User: What chemical problem does a nanobody face at this site on a nuclear transport factor 2 family protein from Bacteroidota?

Expert: The site combines a helical surface with neighbouring strands, and mixes greasy side chains with charged and polar groups. A binder has to cover the greasy parts while offering partners to any polar groups it shields from water. The structures and effects discussed here are model-based predictions, none of them tested experimentally.

User: Here is the target: MNTTVEQILMHHLIAFGDNNLDEILKDYTPESVIMTPNGTVKGLTEIQGFFEDFFEAIPTGSAFSMQQKIIEGNVAYIAWASKSNSVEIPMGTDTFVFEGDKIQYHTVADYRL

And here is the starting nanobody: EVQLVESGGGLVQPGRSLTLSCAASGFTFNKVLMTWYRQAPGKQRELVAFIYRGITFLADSVKGRFTISRDNAKNSIYLQMNSLRPEDTALYYCAAVTPRSLRSKNYYMYWGQGTQVTVSS

Backbone model:
């Protein structure tokens, strides 16, 4: 791993795979913002709730196939597909804008069947 | 002591298949991110694939041709390489890192010695 952005992205994905809220929240600050098609999520408490909902949809062990990973400077982009017992998501995308080793802005959208 | 041992490399013709294996010891295997990297002559080492639980990634250059899998009972990961091309010629490395080290300046990635894959007609 050659950059801080790539290292923290990998940490974030592993923490997500573990459904580990404490580790997930280490990648954010109280000023961090997640932007979604349904609105904005700001601050650690709201971000925790956002991930709790995702973990219900995609529990640990669910298939999660990363189909793209692009890093340009302090910006990372992923595209993915996932399937669990409760949902099938043929396309999800995230963009992460880093400030140092923290995610400052995070956009996310997915399409669920 | 952490050890990663790759095997399964060799010389093959274009269009053929190989399966690489990496046997790991010295850590709790199911809590470790496992990766495949490769390094071609004169090039920098590049990520090929990684796996953690149900999460998988394959680099663009191998997507659709390679797959990665994991057998926790055997403490092993595998790289299935289909439709091999001359540009896949490289030394292939297995690597492992724990999730917590990814946020630390004491970050450490364990590496195997590599297994050579040569694709030529």
């Amino acid at each position: 791993m050659n950059t801080t952005v790539e290292q923290i992205l990998m940490h974030h994905l592993i923490a997500f795979g573990d459904n580990n809220l404490d580790e997930i929240l280490k990648d954010y600050t109280p000023e961090s913002v997640i932007m979604t098609p349904n609105g904005t999520v700001k601050g650690l408490t709201e971000i925790q709730g956002f991930f709790e909902d995702f973990f219900e949809a995609i529990p640990t062990g669910s298939a999660f196939s990363m189909q793209q990973k692009i890093i340009e400077g302090n910006v990372a982009y992923i595209a993915w597909a996932s399937k669990s017992n409760s949902v099938e998501i043929p396309m999800g995308t995230d963009t992460f804008v880093f400030e140092g080793d923290k995610i400052q802005y995070h956009t996310v959208a997915d399409y669920r069947l | 002591e952490v050890q990663l041992v790759e095997s399964g490399g060799g010389l093959v013709q274009p269009g053929r298949s190989l399966t690489l294996s990496c046997a790991a010891s010295g850590f709790t295997f199911n809590k470790v991110l496992m990766t495949w990297y490769r390094q071609a002559p004169g090039k920098q080492r590049e990520l090929v694939a990684f796996i953690y639980r149900g999460i998988t990634f394959l680099a663009d250059s191998v997507k659709g041709r390679f797959t990665i899998s994991r057998d926790n009972a055997k403490n092993s990961i595998y790289l299935q390489m289909n439709s091999l091309r001359p540009e896949d010629t490289a030394l292939y490395y297995c690597a492992a890192v724990t999730p917590r080290s990814l946020r630390s300046k004491n970050y450490y990635m364990y590496w195997g010695q590599g297994t050579q894959v040569t694709v030529s007609s």

How do they meet?

Expert: I number each chain sequentially, without an antibody scheme, and residues are the binder's unless I assign them to the target. In the CDR2 loop, Gly54 and Thr56 form backbone hydrogen bonds with the target strand carrying Phe64 and Met66, while Tyr52 and Arg53 engage target Asp18. In CDR3, Pro99 and Leu102 lie against the target helix bearing Met10, His11 and Ile14. Each trial is compared with the parent sequence, meaning the best design so far.

User: What does Y107D do?

Expert: Predicted affinity is essentially unchanged, so the mutation is not kept. Tyr107 in CDR3 rests on target Met1, whereas aspartate finds no steady partner. That contact appears to be worth little.

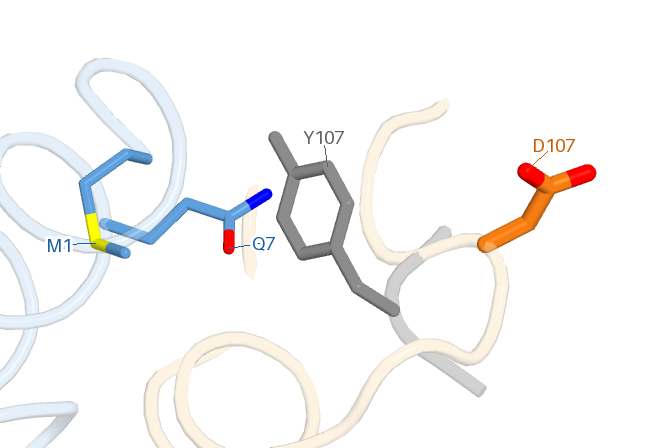
Y107D near target Met1 and Gln7, with the old side chain gray, the new one orange and target residues blue. In every panel, a dashed line is a polar contact in that particular model; some don't hold up in repeat predictions, and the text doesn't count them.

User: What about R53Y with Y107F?

Expert: The predicted effect is neutral, and the parent sequence stays. Tyr53 still touches target Thr60 but loses arginine's salt bridge to target Asp18. Phe107 meets target Gln7 instead of Met1. A loss and a gain could be cancelling, but the pair cannot show that.

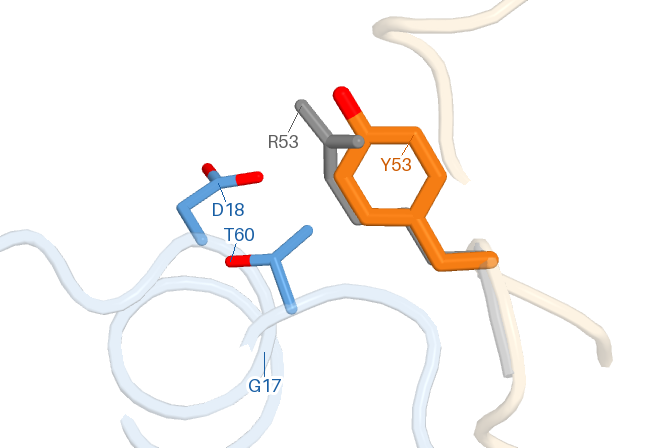
R53Y beside target Gly17, Asp18 and Thr60.

User: And F57L?

Expert: Predicted affinity falls sharply. Phe57 in CDR2 lies against target Met66 and Lys69, and with leucine the nanobody has no reliable placement. A broad ring probably covers those long side chains in a way that smaller, branched leucine cannot.

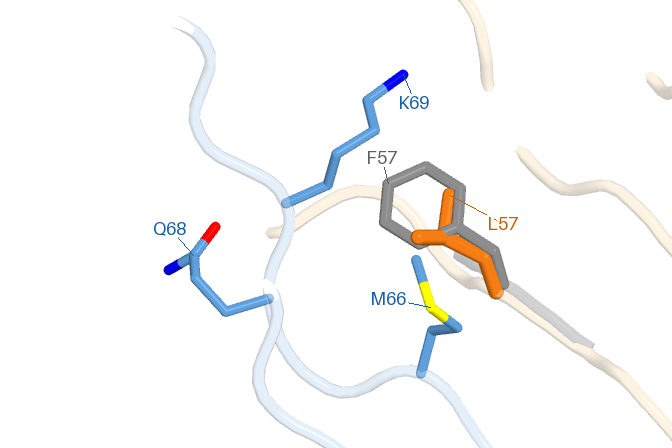
F57L with target Met66, Gln68 and Lys69.

User: How do G54Y and I55F fare together?

Expert: They are predicted to weaken binding. Phe55 keeps isoleucine's contact with target Phe64 and adds target Phe16 and Gly17. Tyr54 touches target Gly61, but glycine's backbone hydrogen bond to target Phe64 is gone. The extra packing may not repay the disturbed strand pairing.

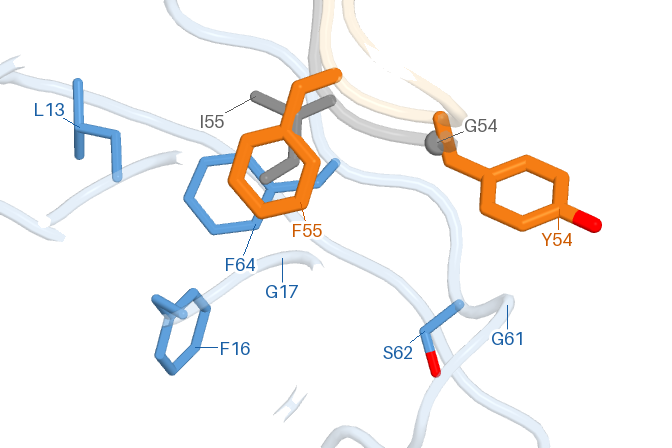
G54Y and I55F among target Phe16, Gly17, Gly61 and Phe64.

User: What happens with G54K and Y107W?

Expert: The predicted effect is strongly negative. No credible complex emerges, so the fate of the bond to target Phe64 and the contact with target Met1 is unknown. Lysine may crowd the strand pairing, though tryptophan could also contribute.

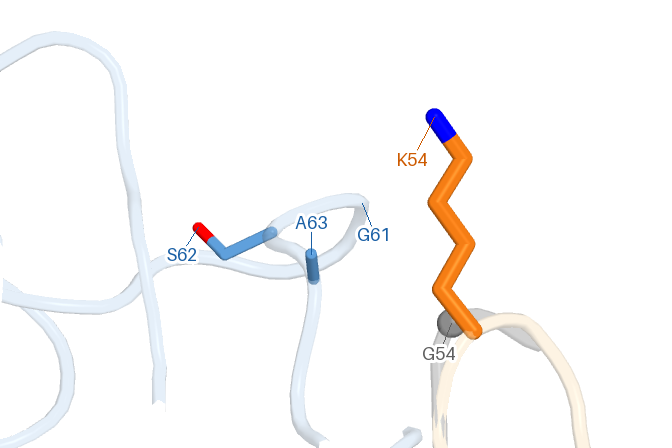
G54K near target Gly61, Ser62 and Ala63.

User: And G54L with L102Y?

Expert: Predicted affinity decreases greatly, again without a trustworthy arrangement. Both mutations add bulk where the parent sequence already meets the target, Gly54 at the strand and Leu102 at target Met10 and His11. Either could be responsible.

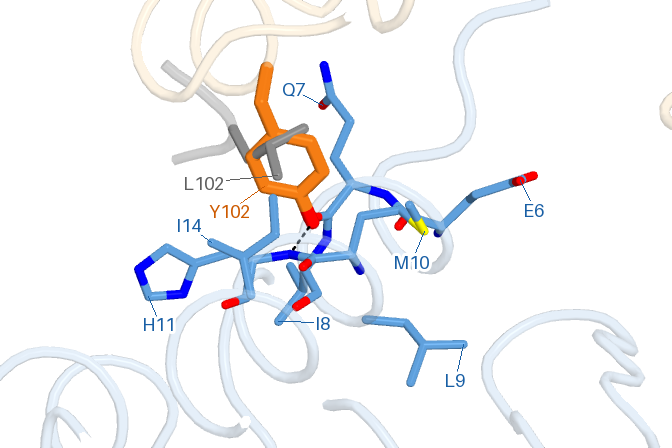
L102Y by the target helix around Gln7, Met10, His11 and Ile14.

User: What do L58Y and M109Q do?

Expert: Predicted affinity holds level, and neither is kept. Position 58 in CDR2 only grazes target Met66 with either side chain, and position 109 in CDR3 has no lasting contact. Leu102 gains a backbone hydrogen bond to target Gln7 without evident benefit.

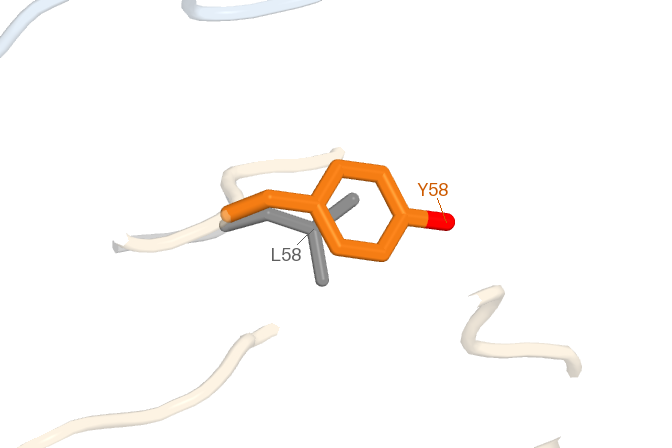
L58Y, with no target residue near enough to draw.

User: How about R53L with L102N?

Expert: This pair is predicted to weaken binding severely. Leu53 gives up the salt bridge to target Asp18 and merely brushes that area, while Asn102 loses leucine's hold on target Met10 and His11. A polar amide seems a poor match for that patch, but the two losses cannot be separated.

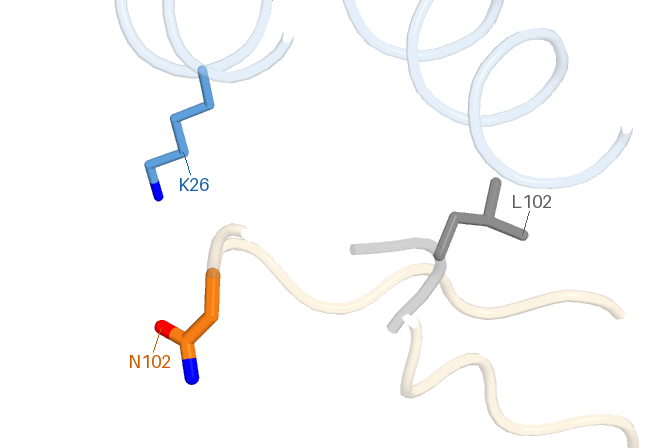
L102N and target Lys26, with the old binder laid onto the new pose.

User: What comes of F57Y with S104T?

Expert: Predicted affinity increases, and both mutations enter the parent sequence. Tyr57 preserves the ring's contacts with target Met66 and Lys69 while adding a hydroxyl. Thr104 in CDR3 skims target Gln7, where serine has no steady contact. Elsewhere, Arg53 packs against target Asp18, and Leu102 gains a backbone hydrogen bond to target Gln7. These small shifts do not single out either mutation.

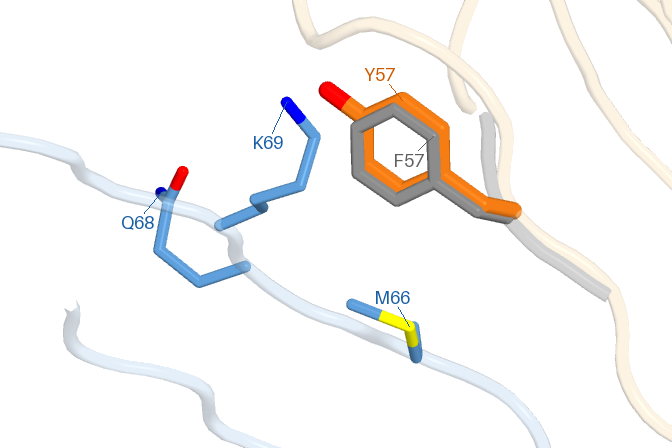
F57Y with target Met66, Gln68 and Lys69.

User: And Y57F combined with Y107D?

Expert: The predicted effect is negative. Phe57 touches the same residues as tyrosine, but Asp107 loses the contact Tyr107 now makes with target Gln7, and Leu102's bond to that glutamine disappears. Since Y107D alone is neutral in the starting design, tyrosine may be preferable at 57, although the backgrounds differ.

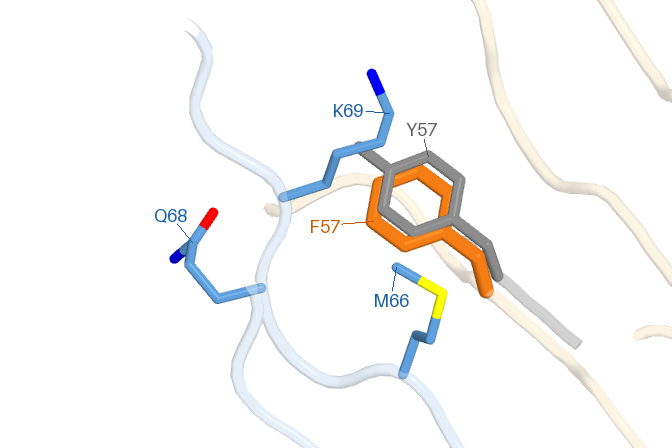
Y57F with target Met66, Gln68 and Lys69.

User: What does L102V do alone?

Expert: Predicted affinity falls steeply. Valine keeps neither the packing against target Met10 and His11 nor the backbone bond to target Gln7. Neighbouring Arg103 also loses contact with target Ile8, His11 and Lys26. Valine is greasy but one carbon shorter, so reach seems to matter here.

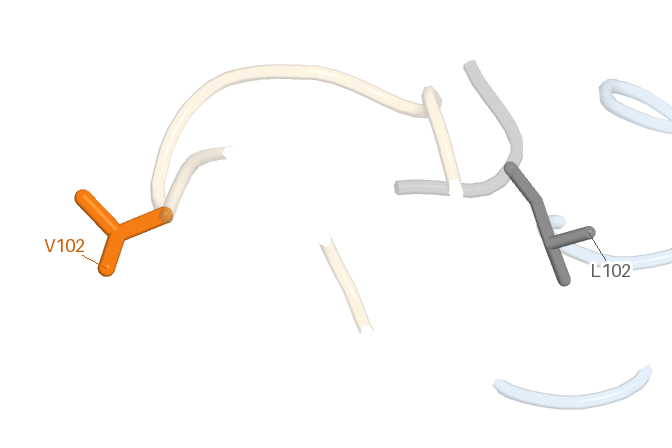
L102V, with the old binder laid onto the new pose and no target residue close enough to draw.

User: What about V97A and R100E?

Expert: There is no appreciable change in predicted affinity, so the parent sequence stands. Neither original CDR3 residue has a steady target contact, nor does Ala97. Glu100 sits near the like charge of target Glu23, with no net penalty apparent.

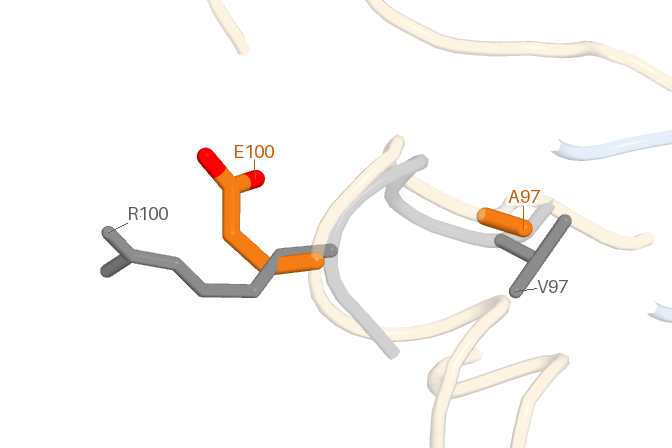
V97A and R100E, with no target residue within drawing range.

User: And P99A?

Expert: Predicted affinity rises, and Ala99 is carried forward. It rests on target Ile14 just as proline does, while Phe50 gains contact with target Leu13. Removing proline's backbone constraint may let CDR3 settle better, though the contacts at 99 do not explain the gain.

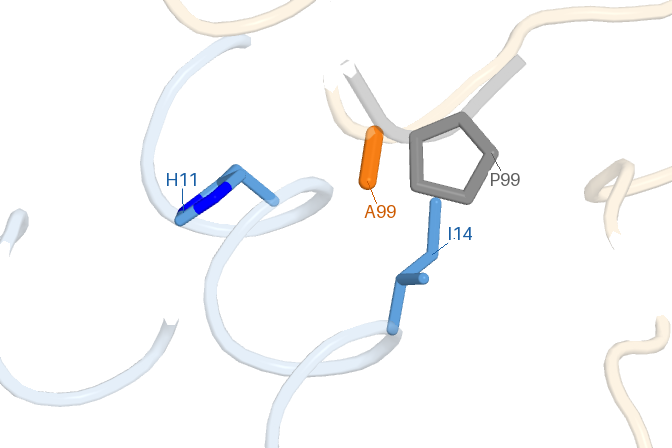
P99A beside target His11 and Ile14.

User: How do I55M and M109A fare?

Expert: Predicted affinity decreases. Met55 keeps the contact with target Phe64 and reaches target Leu13, but Phe50 loses its own contact with that leucine. Position 109 has no steady partner before or after. Flexible methionine may compete with Phe50 for space, though an indirect effect of Ala109 remains possible.

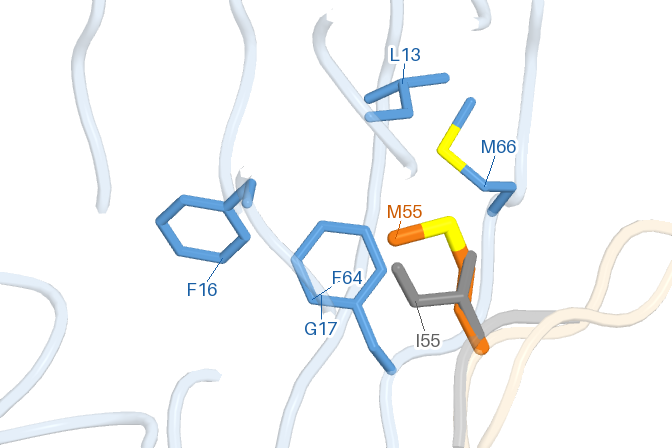
I55M among target Leu13, Phe16, Gly17, Phe64 and Met66.

User: What happens with A99L and Y107N?

Expert: The predicted effect is positive, and both join the parent sequence. Leu99 keeps the contact with target Ile14 and extends to target Glu23. Asn107 leaves target Gln7, which Tyr108 now touches, and Ile55 gains target Met66, while Arg103 loses its packing. Leucine plausibly covers more of the helical surface, but neither mutation is isolated.

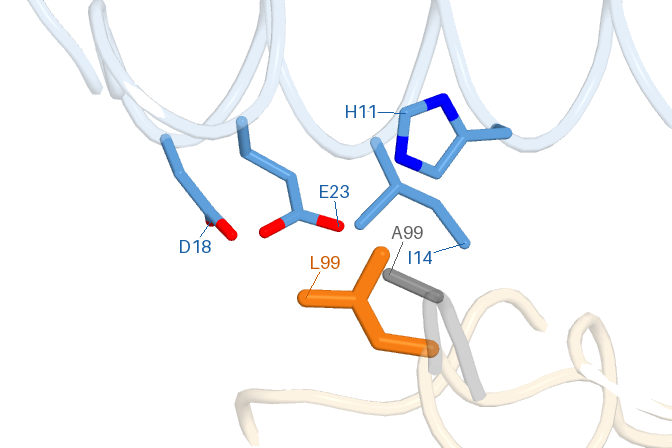
A99L near target His11, Ile14, Asp18 and Glu23.

User: And T35V with L102I?

Expert: Predicted affinity stays about the same, and neither is retained. Position 35 in CDR1 makes no steady contact either way. Ile102 reproduces leucine's backbone bond to target Gln7 and its packing against target Gln7, Met10 and His11, consistent with a need for an aliphatic side chain of this size.

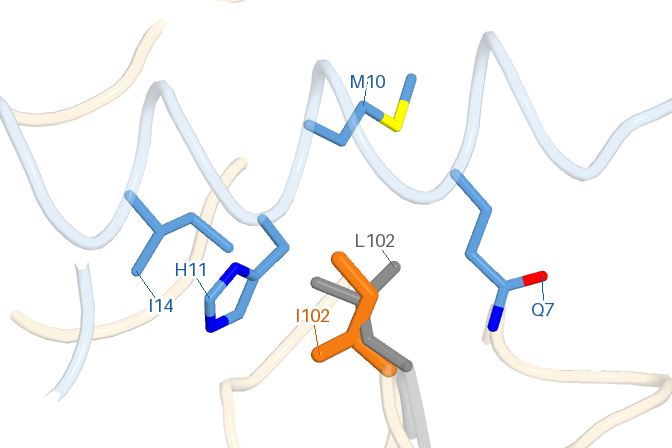
L102I with target Gln7, Met10, His11 and Ile14.

User: What does R53Y do by itself in this parent sequence?

Expert: It is predicted to weaken binding greatly. Tyr53 lies against target Gly17, Asp18 and Thr60 but cannot replace the salt bridge. Ile55 loses target Met66, and Thr104 and Tyr108 lose target Gln7, although Arg103 gains a salt bridge to target Asp27. Given the neutral trial pairing R53Y with Y107F, arginine's value seems to depend on the rest of the interface.

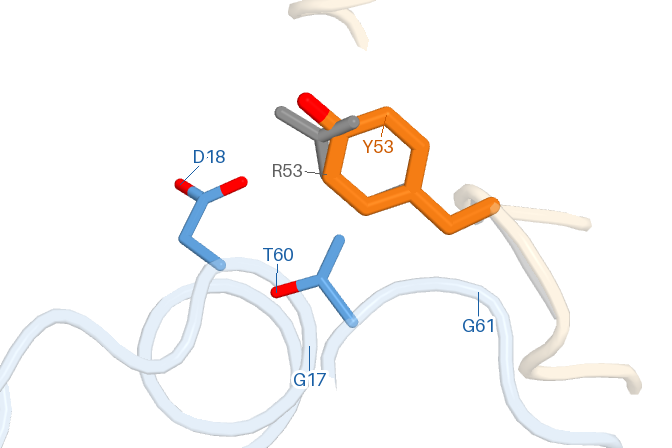
R53Y beside target Gly17, Asp18, Thr60 and Gly61.

User: How about Y52L with R103K?

Expert: Predicted affinity falls a long way. Leu52 still touches target Ile14 but loses tyrosine's contact with target Gly17 and its hydrogen bond to target Asp18. A new salt bridge from Lys31 to that aspartate does not rescue the design. Position 103 has no steady contact either way, making Y52L the likelier cause.

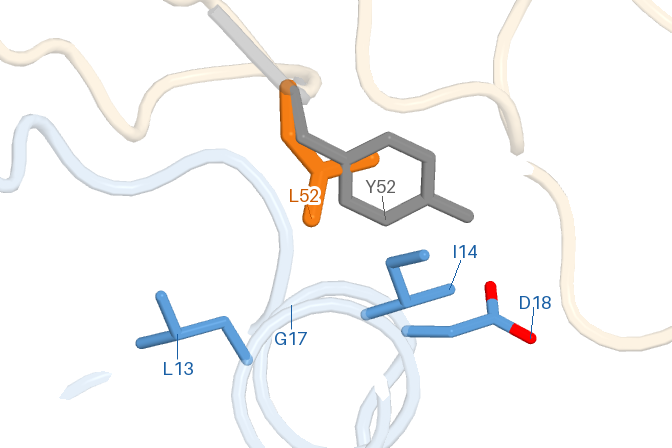
Y52L with target Leu13, Ile14, Gly17 and Asp18.

User: And Y52R with G54Q?

Expert: The predicted effect is heavily negative, and the nanobody shifts on the target. Arg52 keeps the contact with target Ile14 and forms a salt bridge with target Asp18. Gln54 hydrogen-bonds to the backbone of target Gly17 and touches target Gly61, but the bond to target Phe64 is lost. The new polar contacts apparently cannot make up for the original fit.

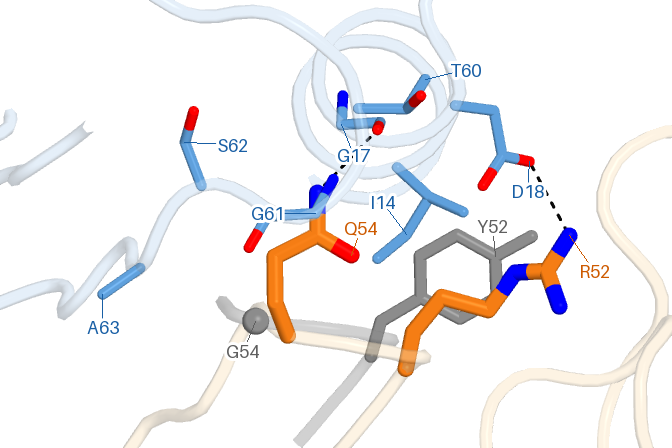
Y52R and G54Q among target Ile14, Gly17, Asp18 and Gly61.

User: Which design ranks highest overall?

Expert: It carries F57Y, P99L, S104T and Y107N relative to the start, with much higher predicted affinity and a confidently modelled interface.

Its sequence is: EVQLVESGGGLVQPGRSLTLSCAASGFTFNKVLMTWYRQAPGKQRELVAFIYRGITYLADSVKGRFTISRDNAKNSIYLQMNSLRPEDTALYYCAAVTLRSLRTKNNYMYWGQGTQVTVSS

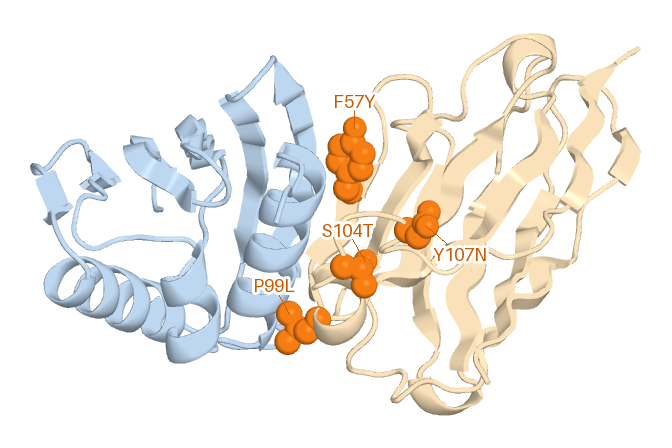
The whole final complex, with the target pale blue, the binder pale orange and side chains that differ from the start as orange spheres.

User: So what does this target want from a binder?

Expert: Along the target strand, the predictions favor backbone pairing through Gly54 and Thr56, with Ile55 against target Phe64 and an aromatic ring at 57, probably best as tyrosine, over target Met66 and Lys69. Around target Asp18, they favor Tyr52's ring and hydroxyl and, in the best design, Arg53's positive charge. On the target helix, they favor aliphatic side chains: leucine at 99 against target Ile14, and leucine or isoleucine at 102 against target Met10 and His11. Position 107 appears tolerant.

They argue against leucine at 57, proline at 99 and a shorter side chain at 102. Replacing Gly54 or Tyr52 also looks risky, although that evidence comes only from paired mutations. Added contacts alone do not reliably raise predicted affinity, especially when the strand pairing or helix packing is disturbed.